# An antibody Fv against a tail assembly chaperone protein

Target, a tail assembly chaperone protein or one domain of it: MTKNLTLPSGKTATIRDGKGKDLLQAQIKAKNSEEIPYALIAELCEIEGQNLVYEDILEMDLSDVIALQAEISGKFPQSLTAKA

Starting heavy and light variable domains: VH: QVQLQQSDAELVKPGASVKISCKASGYTFTEYLMHWAKQKPEQGLEWIGYIDTKYGKAKYNEKFKGKATLTADKSSSTAYMQLNSLTSEDSAVYFCKRGYNGHWGQGTTLTVSS VL: DIQMTQSPASLSVSVGETVTITCRASENVDGEVAWYQQKQGKSPQLLVYAASNLGDGVPSRFSGSGSGTQYSLKINSLQSEDFGSYYCQHIYVDPLTFGGGTRLEIK

The two are predicted to dock like this:
């Protein structure tokens, strides 16, 4: 299932439901365990149709990143955001 | 300063096809999807779908699959909608719209008349 | 598909009055509702996005509110230029459906 979320910047994010393979890809692409949550955002989200790499997330407005992180955390409570 | 300039009104016969253009300016074309909508006087507005202007992938409202084909040309900052097998039910004003909550083009009136 | 039921379909009011237009979504749309104004012969113009955010250049007499399945557009102190048609649209999930519209006329 895919849903849209308006970010604080006014841009629309499209967020899909994740699967275990998405977490695996985030773990592979992140440079360290601290960056896994950002890599997961990049796996699950598009901004106005643009796919992102996790480095792009690091350059986004903080309020947009927090909104995306909150949305994804709501889908995957505490254990899914921890180091796998 | 965002502007979406649509092609001129069309008068066509049933069974024909038409291609409506939407030329964008005042922003980076590939940064936003281009959405399309149909408006008939008595039936209001309907969402047709969008074209990913960066990668060329389209998504359609199921109602318009097979009727509409959405494309984009990055080099000219222009989105296109082709409507096939036209009938009088396709007579409407068609709009392009930048992104989900964006600016609208001026509209293109399509009249399908025998 | 999520349906947007907009009401009223039309109303006649005088300049200076306060107007409220509502949209009911058949399912939760989580605040992802836009409101548009369309004057005769013109394209729609964004008034409100994400339920309550005013679009650029939109007068403060317009406001949006709502959550879940219930959304409203309010126009305080109606001006002569506010007459026309109004539409809601949800952008929560595909297809991105519109309300049936509200025609706002001079009494």
């Amino acid at each position: 299932m895919t849903k849209n979320l308006t970010l604080p910047s006014g841009k629309t994010a499209t967020i899909r439901d994740g699967k275990g393979k998405d977490l695996l890809q985030a773990q592979i692409k992140a440079k360290n365990s601290e960056e896994i949550p950002y890599a997961l955002i990049a796996e699950l989200c598009e901004i106005e149709g643009q796919n992102l790499v996790y480095e792009d997330i690091l350059e986004m407005d903080l309020s947009d990143v927090i909104a995306l992180q909150a949305e994804i955390s709501g889908k995957f409570p505490q254990s899914l955001t921890a180091k796998a | 300063q965002v502007q979406l300039q649509q092609s001129d009104a069309e008068l066509v016969k049933p069974g024909a096809s038409v291609k409506i253009s939407c030329k964008a300016s005042g922003y980076t074309f590939t940064e936003y999807l281009m959405h399309w909508a149909k408006q008939k006087p008595e039936q209001g507005l309907e969402w047709i779908g969008y074209i990913d202007t960066k990668y060329g992938k389209a998504k359609y409202n199921e109602k318009f699959k097979g009727k509409a084909t959405l494309t984009a040309d990055k080099s000219s900052s222009t989105a296109y909608m082709q409507l096939n097998s036209l009938t009088s039910e396709d007579s409407a004003v068609y709009f392009c719209k930048r992104g989900y909550n964006g600016h609208w083009g001026q509209g293109t009136t399509l009249t399908v008349s025998s | 598909d999520i349906q947007m039921t907009q009401s009223p379909a039309s109303l006649s009011v005088s300049v200076g009055e306060t107007v409220t237009i509502t949209c009911r979504a058949s399912e939760n749309v989580d605040g992802e509702v836009a409101w548009y104004q369309q004057k005769q012969g013109k394209s729609p113009q964004l008034l409100v996005y994400a339920a309550s955010n005013l679009g650029d250049g939109v007068p403060s007499r317009f406001s949006g509110s709502g959550s879940g399945t219930q959304y409203s557009l309010k126009i305080n102190s109606l001006q002569s230029e506010d007459f026309g048609s109004y539409y809601c649209q949800h952008i929560y999930v595909d297809p991105l459906t519109f309300g049936g519209g509200t025609r706002l006329e001079i009494k």

The light chain meets the target strand spanning Lys3 to Thr6. The heavy chain reaches target Asn4, strand residues Lys11 and Thr12, and the loop at Glu48 and Gly49. Numbering runs sequentially along each chain.

All structures and outcomes here are computed, not measured. Each mutant is made from, and compared with, the best design so far, called the baseline.

## 1. Heavy p.Tyr100Lys

Heavy Tyr100, in CDR-H3, rests against target Asn4 and Thr12. Lysine here brings a large predicted loss. The model finds no reliable placement for the complex, perhaps because a flexible, charged chain cannot replace the ring's broad face.

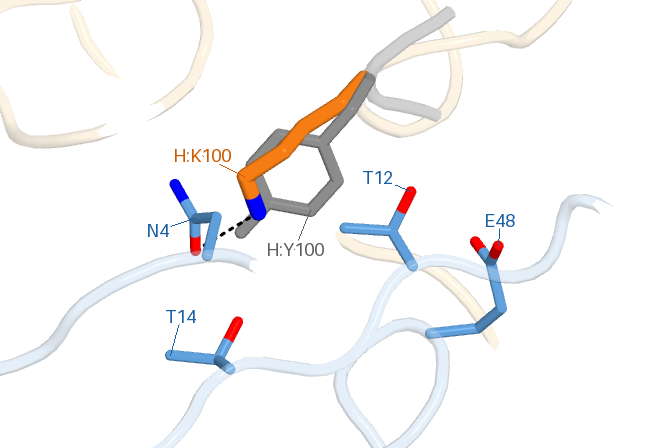
Heavy p.Tyr100Lys with target Asn4, Thr12, Thr14 and Glu48, showing the old side chain in gray, the new in orange and the target residues in blue. In every panel, a dashed line is a polar contact in that particular model; the discussion ignores those that don't recur across predictions.

## 2. Heavy p.Glu31Arg

In CDR-H1, heavy Glu31 forms a salt bridge with target Lys11. The arginine mutant is predicted to bind far worse. Its docking is uncertain, but reversing the charge plausibly turns attraction into repulsion.

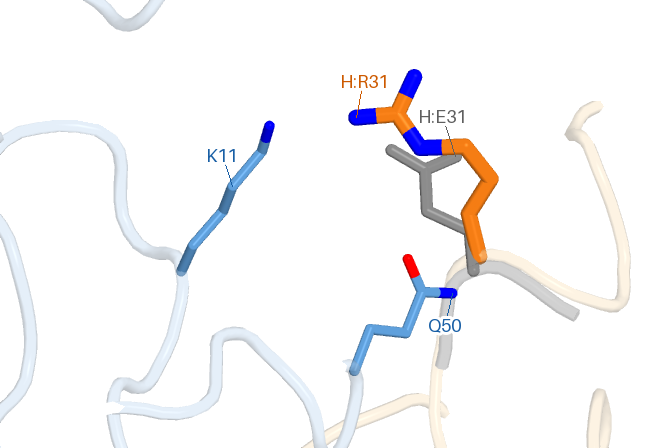
Heavy p.Glu31Arg with target Lys11 and Gln50.

## 3. Heavy p.Lys54Thr

Heavy Lys54, in CDR-H2, only grazes target Gln50. Threonine is predicted to improve binding and enters the baseline. It hydrogen-bonds to Gln50, which a short polar side chain may do more readily in this setting.

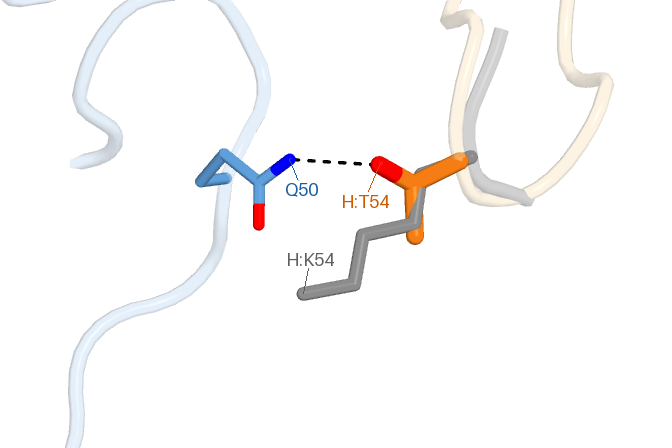
Heavy p.Lys54Thr with target Gln50.

## 4. Heavy p.Asp52Lys

Heavy Asp52, also in CDR-H2, has marginal contact with target Gly49. The lysine mutant comes out ahead in the prediction and becomes the baseline. Lys52 lies against Gly49 and forms a salt bridge with target Glu46. Replacing a negative charge with a positive one beside this acid probably explains the gain.

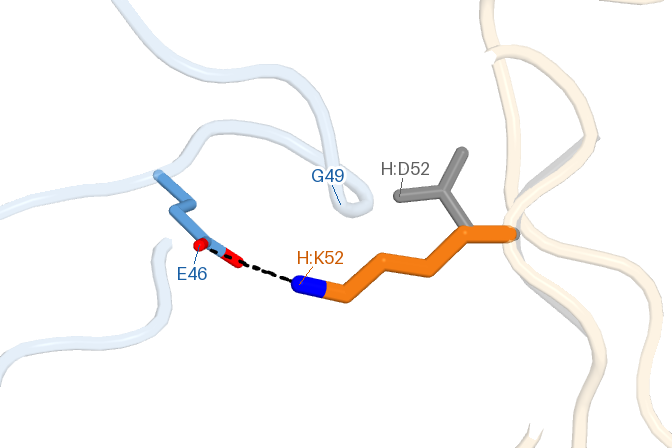
Heavy p.Asp52Lys with target Glu46 and Gly49.

## 5. Light p.Ile91Val

Light Ile91, in CDR-L3, hydrogen-bonds through its backbone to target Asn4. Valine yields a poorer predicted binder. That bond survives, but one between heavy Asn101 and target Thr6 disappears. The smaller side chain may support the neighboring loop less well, though the contacts leave the cause unclear.

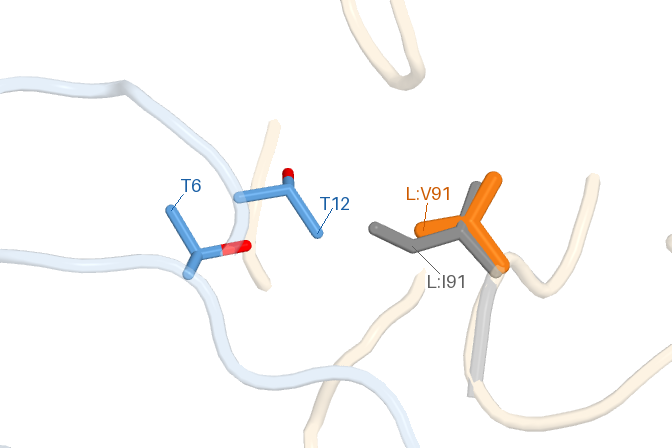
Light p.Ile91Val with target Thr6 and Thr12.

## 6. Heavy p.Lys52Tyr

Heavy Lys52 pairs with target Glu46 and contacts Gly49. Tyrosine is predicted to impair binding. It touches both residues and hydrogen-bonds to Glu46, while heavy Asn101 gains a bond to target Thr12 and light Tyr49 reaches target Gly10. These additions apparently cannot make up for the charge pair.

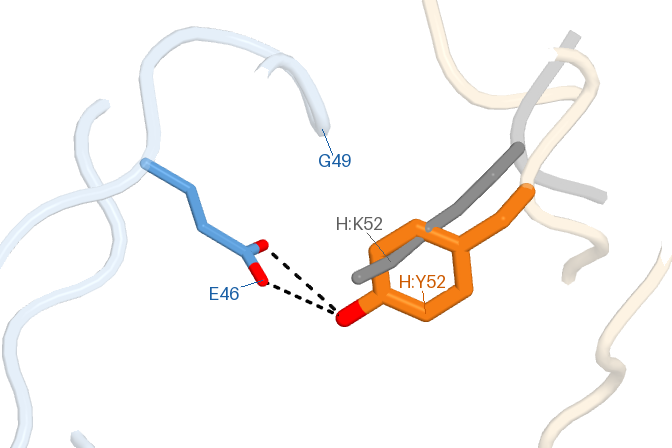
Heavy p.Lys52Tyr with target Glu46 and Gly49.

## 7. Light p.Asp94Glu

Light Asp94, in CDR-L3, just brushes target Asn4. With glutamate, predicted binding is essentially unchanged, and the baseline stands. The longer acid makes no lasting target contact, suggesting that neither residue contributes much.

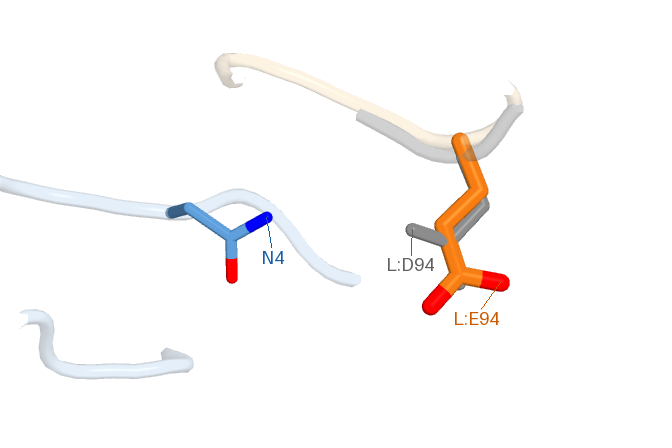
Light p.Asp94Glu with target Asn4.

## 8. Heavy p.Tyr32Arg + heavy p.Tyr100Thr + light p.Tyr49Gln + light p.Ile91Tyr

Heavy Tyr32 contacts target Lys11 and Glu48, and heavy Tyr100 contacts Asn4 and Thr12. Light Tyr49, a framework residue, covers target Thr6, while the light Ile91 backbone bonds to Asn4.

The combination falls far behind in the prediction. Heavy Arg32 retains only Glu48, heavy Thr100 only Thr12, and light Gln49 scarcely reaches the target. Light Tyr91 adds a hydrogen bond to Thr6, but heavy Asn101 loses its own, and the heavy Glu31 salt bridge breaks. Removing so much aromatic packing may be costly, although no single substitution can be blamed.

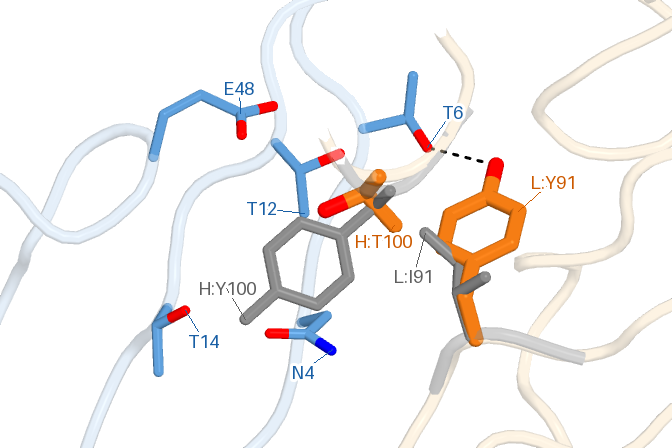
Heavy p.Tyr100Thr + light p.Ile91Tyr with target Asn4, Thr6, Thr12, Thr14 and Glu48.

## 9. Heavy p.Leu33Arg + light p.Ala50Ser + light p.Ile91His + light p.Asp94Gln

Heavy Leu33, in CDR-H1, lies against target Glu48 and Gly49 and shares a backbone hydrogen bond with Glu48. Light Ala50 meets target Thr6, light Ile91 bonds to Asn4, and light Asp94 skims it.

This mutant is a much poorer predicted binder, with no dependable model of the complex. Arginine might crowd the target loop, but its effect cannot be separated from the others.

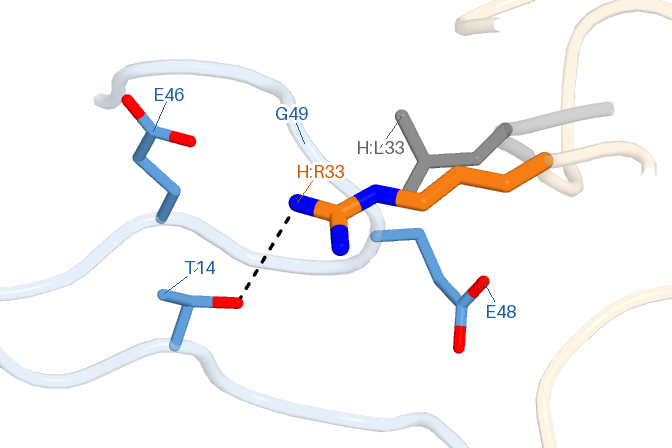
Heavy p.Leu33Arg with target Thr14, Glu46, Glu48 and Gly49.

## 10. Heavy p.Tyr100Gln

The heavy Tyr100 ring spans target Asn4 and Thr12. Glutamine gives a predicted loss. It keeps only a faint contact with Thr12, and heavy Asn101 releases target Thr6, although the heavy Leu33 backbone gains a bond to Glu48. Since both a neutral and a charged replacement fall short, the ring's packing probably matters.

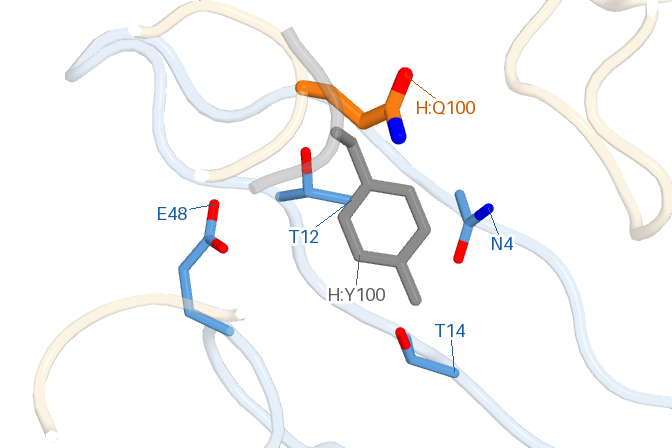
Heavy p.Tyr100Gln with target Asn4, Thr12, Thr14 and Glu48.

## 11. Heavy p.Gly99Lys

Heavy Gly99, in CDR-H3, sits at the edge of contact with target Glu48. The lysine mutant is predicted to bind worse. Lys99 presses against Glu48 without forming a salt bridge. Meanwhile heavy Glu31 and Tyr32 lose target Lys11, and heavy Asn101 loses Thr6, suggesting that the added bulk displaces its neighbors.

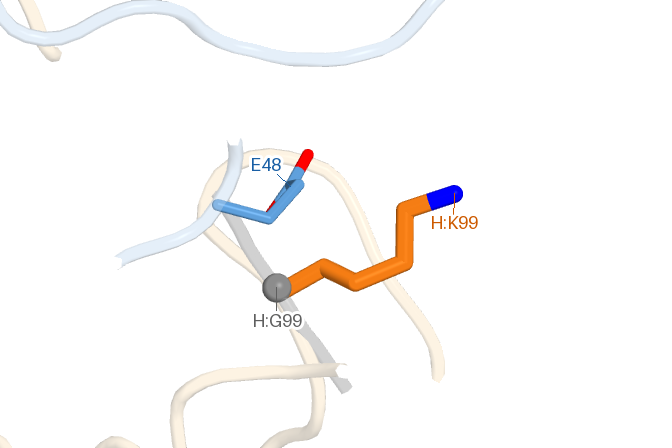
Heavy p.Gly99Lys with target Glu48.

## 12. Heavy p.Lys52Asn + heavy p.Thr54Tyr + light p.Tyr92Phe + light p.Val93Pro

Heavy Lys52 bridges to target Glu46, while heavy Thr54 only grazes Gln50 in this baseline. Light Tyr92 and Val93 lie against target Lys3, and Tyr92 pairs its backbone with that of Asn4.

Together the substitutions are predicted to impair binding severely, and no convincing complex emerges. Asparagine removes the charge opposite Glu46 and proline could distort CDR-L3, but their shares are unknown.

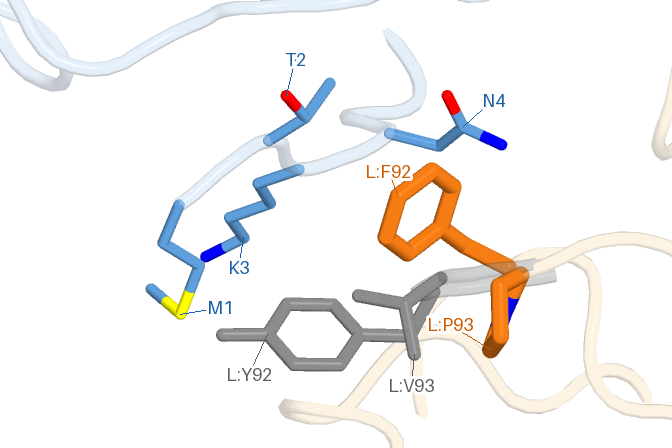
Light p.Tyr92Phe + light p.Val93Pro with target Met1, Thr2, Lys3 and Asn4.

## 13. Heavy p.Leu33Ala + heavy p.Thr54Lys + heavy p.Tyr55Lys + light p.Glu32Gln

Heavy Leu33 contacts target Glu48 and Gly49, while heavy Thr54 and Tyr55 brush Gln50 and Asn51, respectively. Light Glu32, in CDR-L1, runs along target Asn4 to Thr6 and hydrogen-bonds to Thr6 and its backbone.

The mutant is a better predicted binder, and all four substitutions enter the baseline. Heavy Ala33 keeps the backbone bond to Glu48, the new lysines touch the target only lightly, and light Gln32 preserves the Thr6 bonds. Heavy Lys52 gains a hydrogen bond to Asn51, and heavy Thr53 bonds to Gln50. The heavy Asn101 bond to Thr6 is lost, so it appears dispensable.

Alanine may let the target loop settle closer, and added positive charge may suit its acidic surroundings. No substitution can be credited individually.

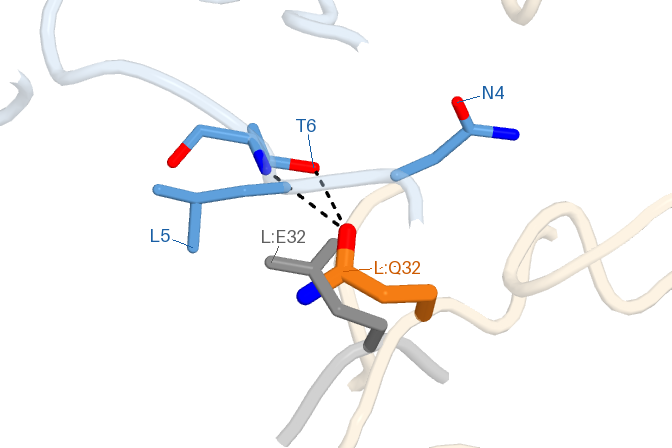
Light p.Glu32Gln with target Asn4, Leu5 and Thr6.

## 14. Heavy p.Tyr50Ile + heavy p.Lys55Leu + heavy p.Tyr100Ala + heavy p.Asn101Arg

Heavy Tyr50 rests on target Gly49, while heavy Lys55 and Asn101 skim Asn51 and Thr12, respectively. Heavy Tyr100 now contacts target Asn4, Thr12 and Glu48, bonding to Thr14 and, through its backbone, to Glu48.

This set comes out behind in the prediction. Ile50 loses touch with the target, Ala100 gives up Asn4 and Thr14, and heavy Lys52 loses its Asn51 bond. New contacts, including Leu55 with Asn51 and Arg101 with target Gly10, seem insufficient to offset the missing rings.

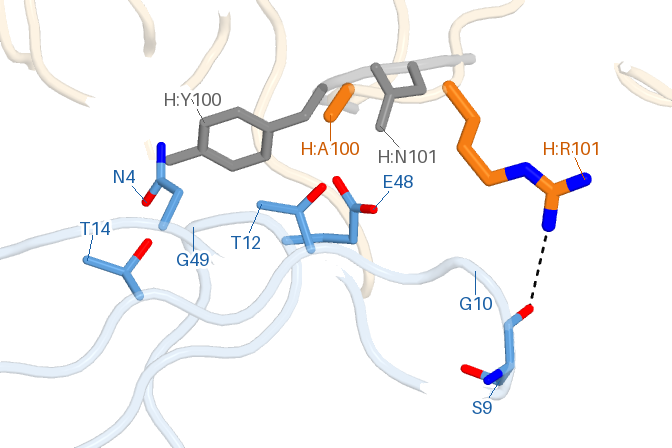
Heavy p.Tyr100Ala + heavy p.Asn101Arg with target Asn4, Gly10, Thr12, Thr14 and Glu48.

## 15. Heavy p.Tyr50Met + heavy p.Tyr100Trp + light p.Ile91Arg + light p.Asp94Arg

Heavy Tyr50 covers target Gly49, and heavy Tyr100 links Asn4, Thr12, Thr14 and Glu48. Light Ile91 bonds to target Asn4 and now touches Thr12, while light Asp94 remains peripheral.

The result is a large predicted loss. Heavy Met50 and Trp100 preserve the packing, but tryptophan, which has no hydroxyl, misses the Thr14 bond. Light Arg91 loses Thr12, and light Arg94 finds no stable partner. Light Gln32 also loses the target Thr6 backbone, and light Val93 leaves Lys3. A disturbed light-chain grip may contribute, though the substitutions remain confounded.

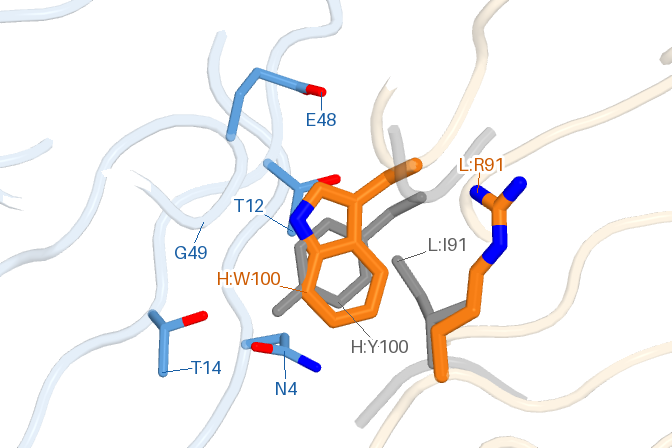
Heavy p.Tyr100Trp + light p.Ile91Arg with target Asn4, Thr12, Thr14, Glu48 and Gly49.

## What the target favors

Mutant 13 is the best design, with a confidently modelled interface and far better predicted binding than the start. Heavy position 54 has returned to lysine, leaving heavy p.Leu33Ala + heavy p.Asp52Lys + heavy p.Tyr55Lys + light p.Glu32Gln.

Final sequences: VH: QVQLQQSDAELVKPGASVKISCKASGYTFTEYAMHWAKQKPEQGLEWIGYIKTKKGKAKYNEKFKGKATLTADKSSSTAYMQLNSLTSEDSAVYFCKRGYNGHWGQGTTLTVSS VL: DIQMTQSPASLSVSVGETVTITCRASENVDGQVAWYQQKQGKSPQLLVYAASNLGDGVPSRFSGSGSGTQYSLKINSLQSEDFGSYYCQHIYVDPLTFGGGTRLEIK

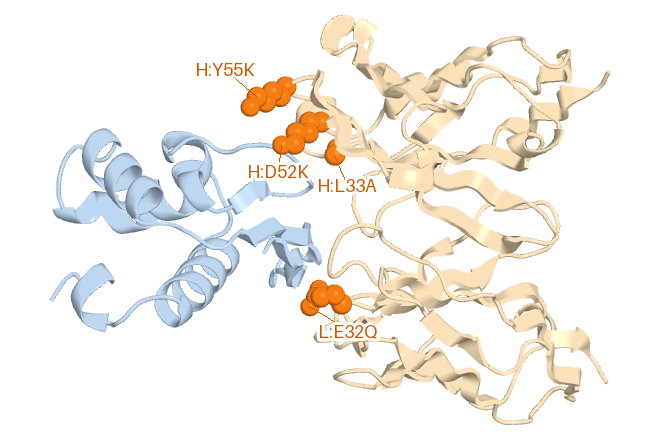
The final complex, with the target in pale blue, the binder in pale orange and side chains that differ from the start as orange spheres.

The predictions favor matched charges: an acid at heavy 31 opposite target Lys11, and lysine at heavy 52 opposite target Glu46. At heavy 100 they favor tyrosine, whose ring packs against the target while its hydroxyl can reach Thr14. The target's Glu48 to Asn51 loop accepts small residues at heavy 33 and 99, packing from heavy Tyr32 and Tyr50, and hydrogen bonds from heavy Thr53.

Along target Lys3 to Thr6, the favored design supplies backbone bonds from light Ile91 and Tyr92, a polar partner at light 32, and packing from light Tyr49, Ala50 and Val93. Light 94 tolerates either acid.

The predictions argue against reversing the charge at heavy 31, neutralizing heavy 52, removing the ring at heavy 100, placing a long side chain at heavy 99 or shortening light Ile91.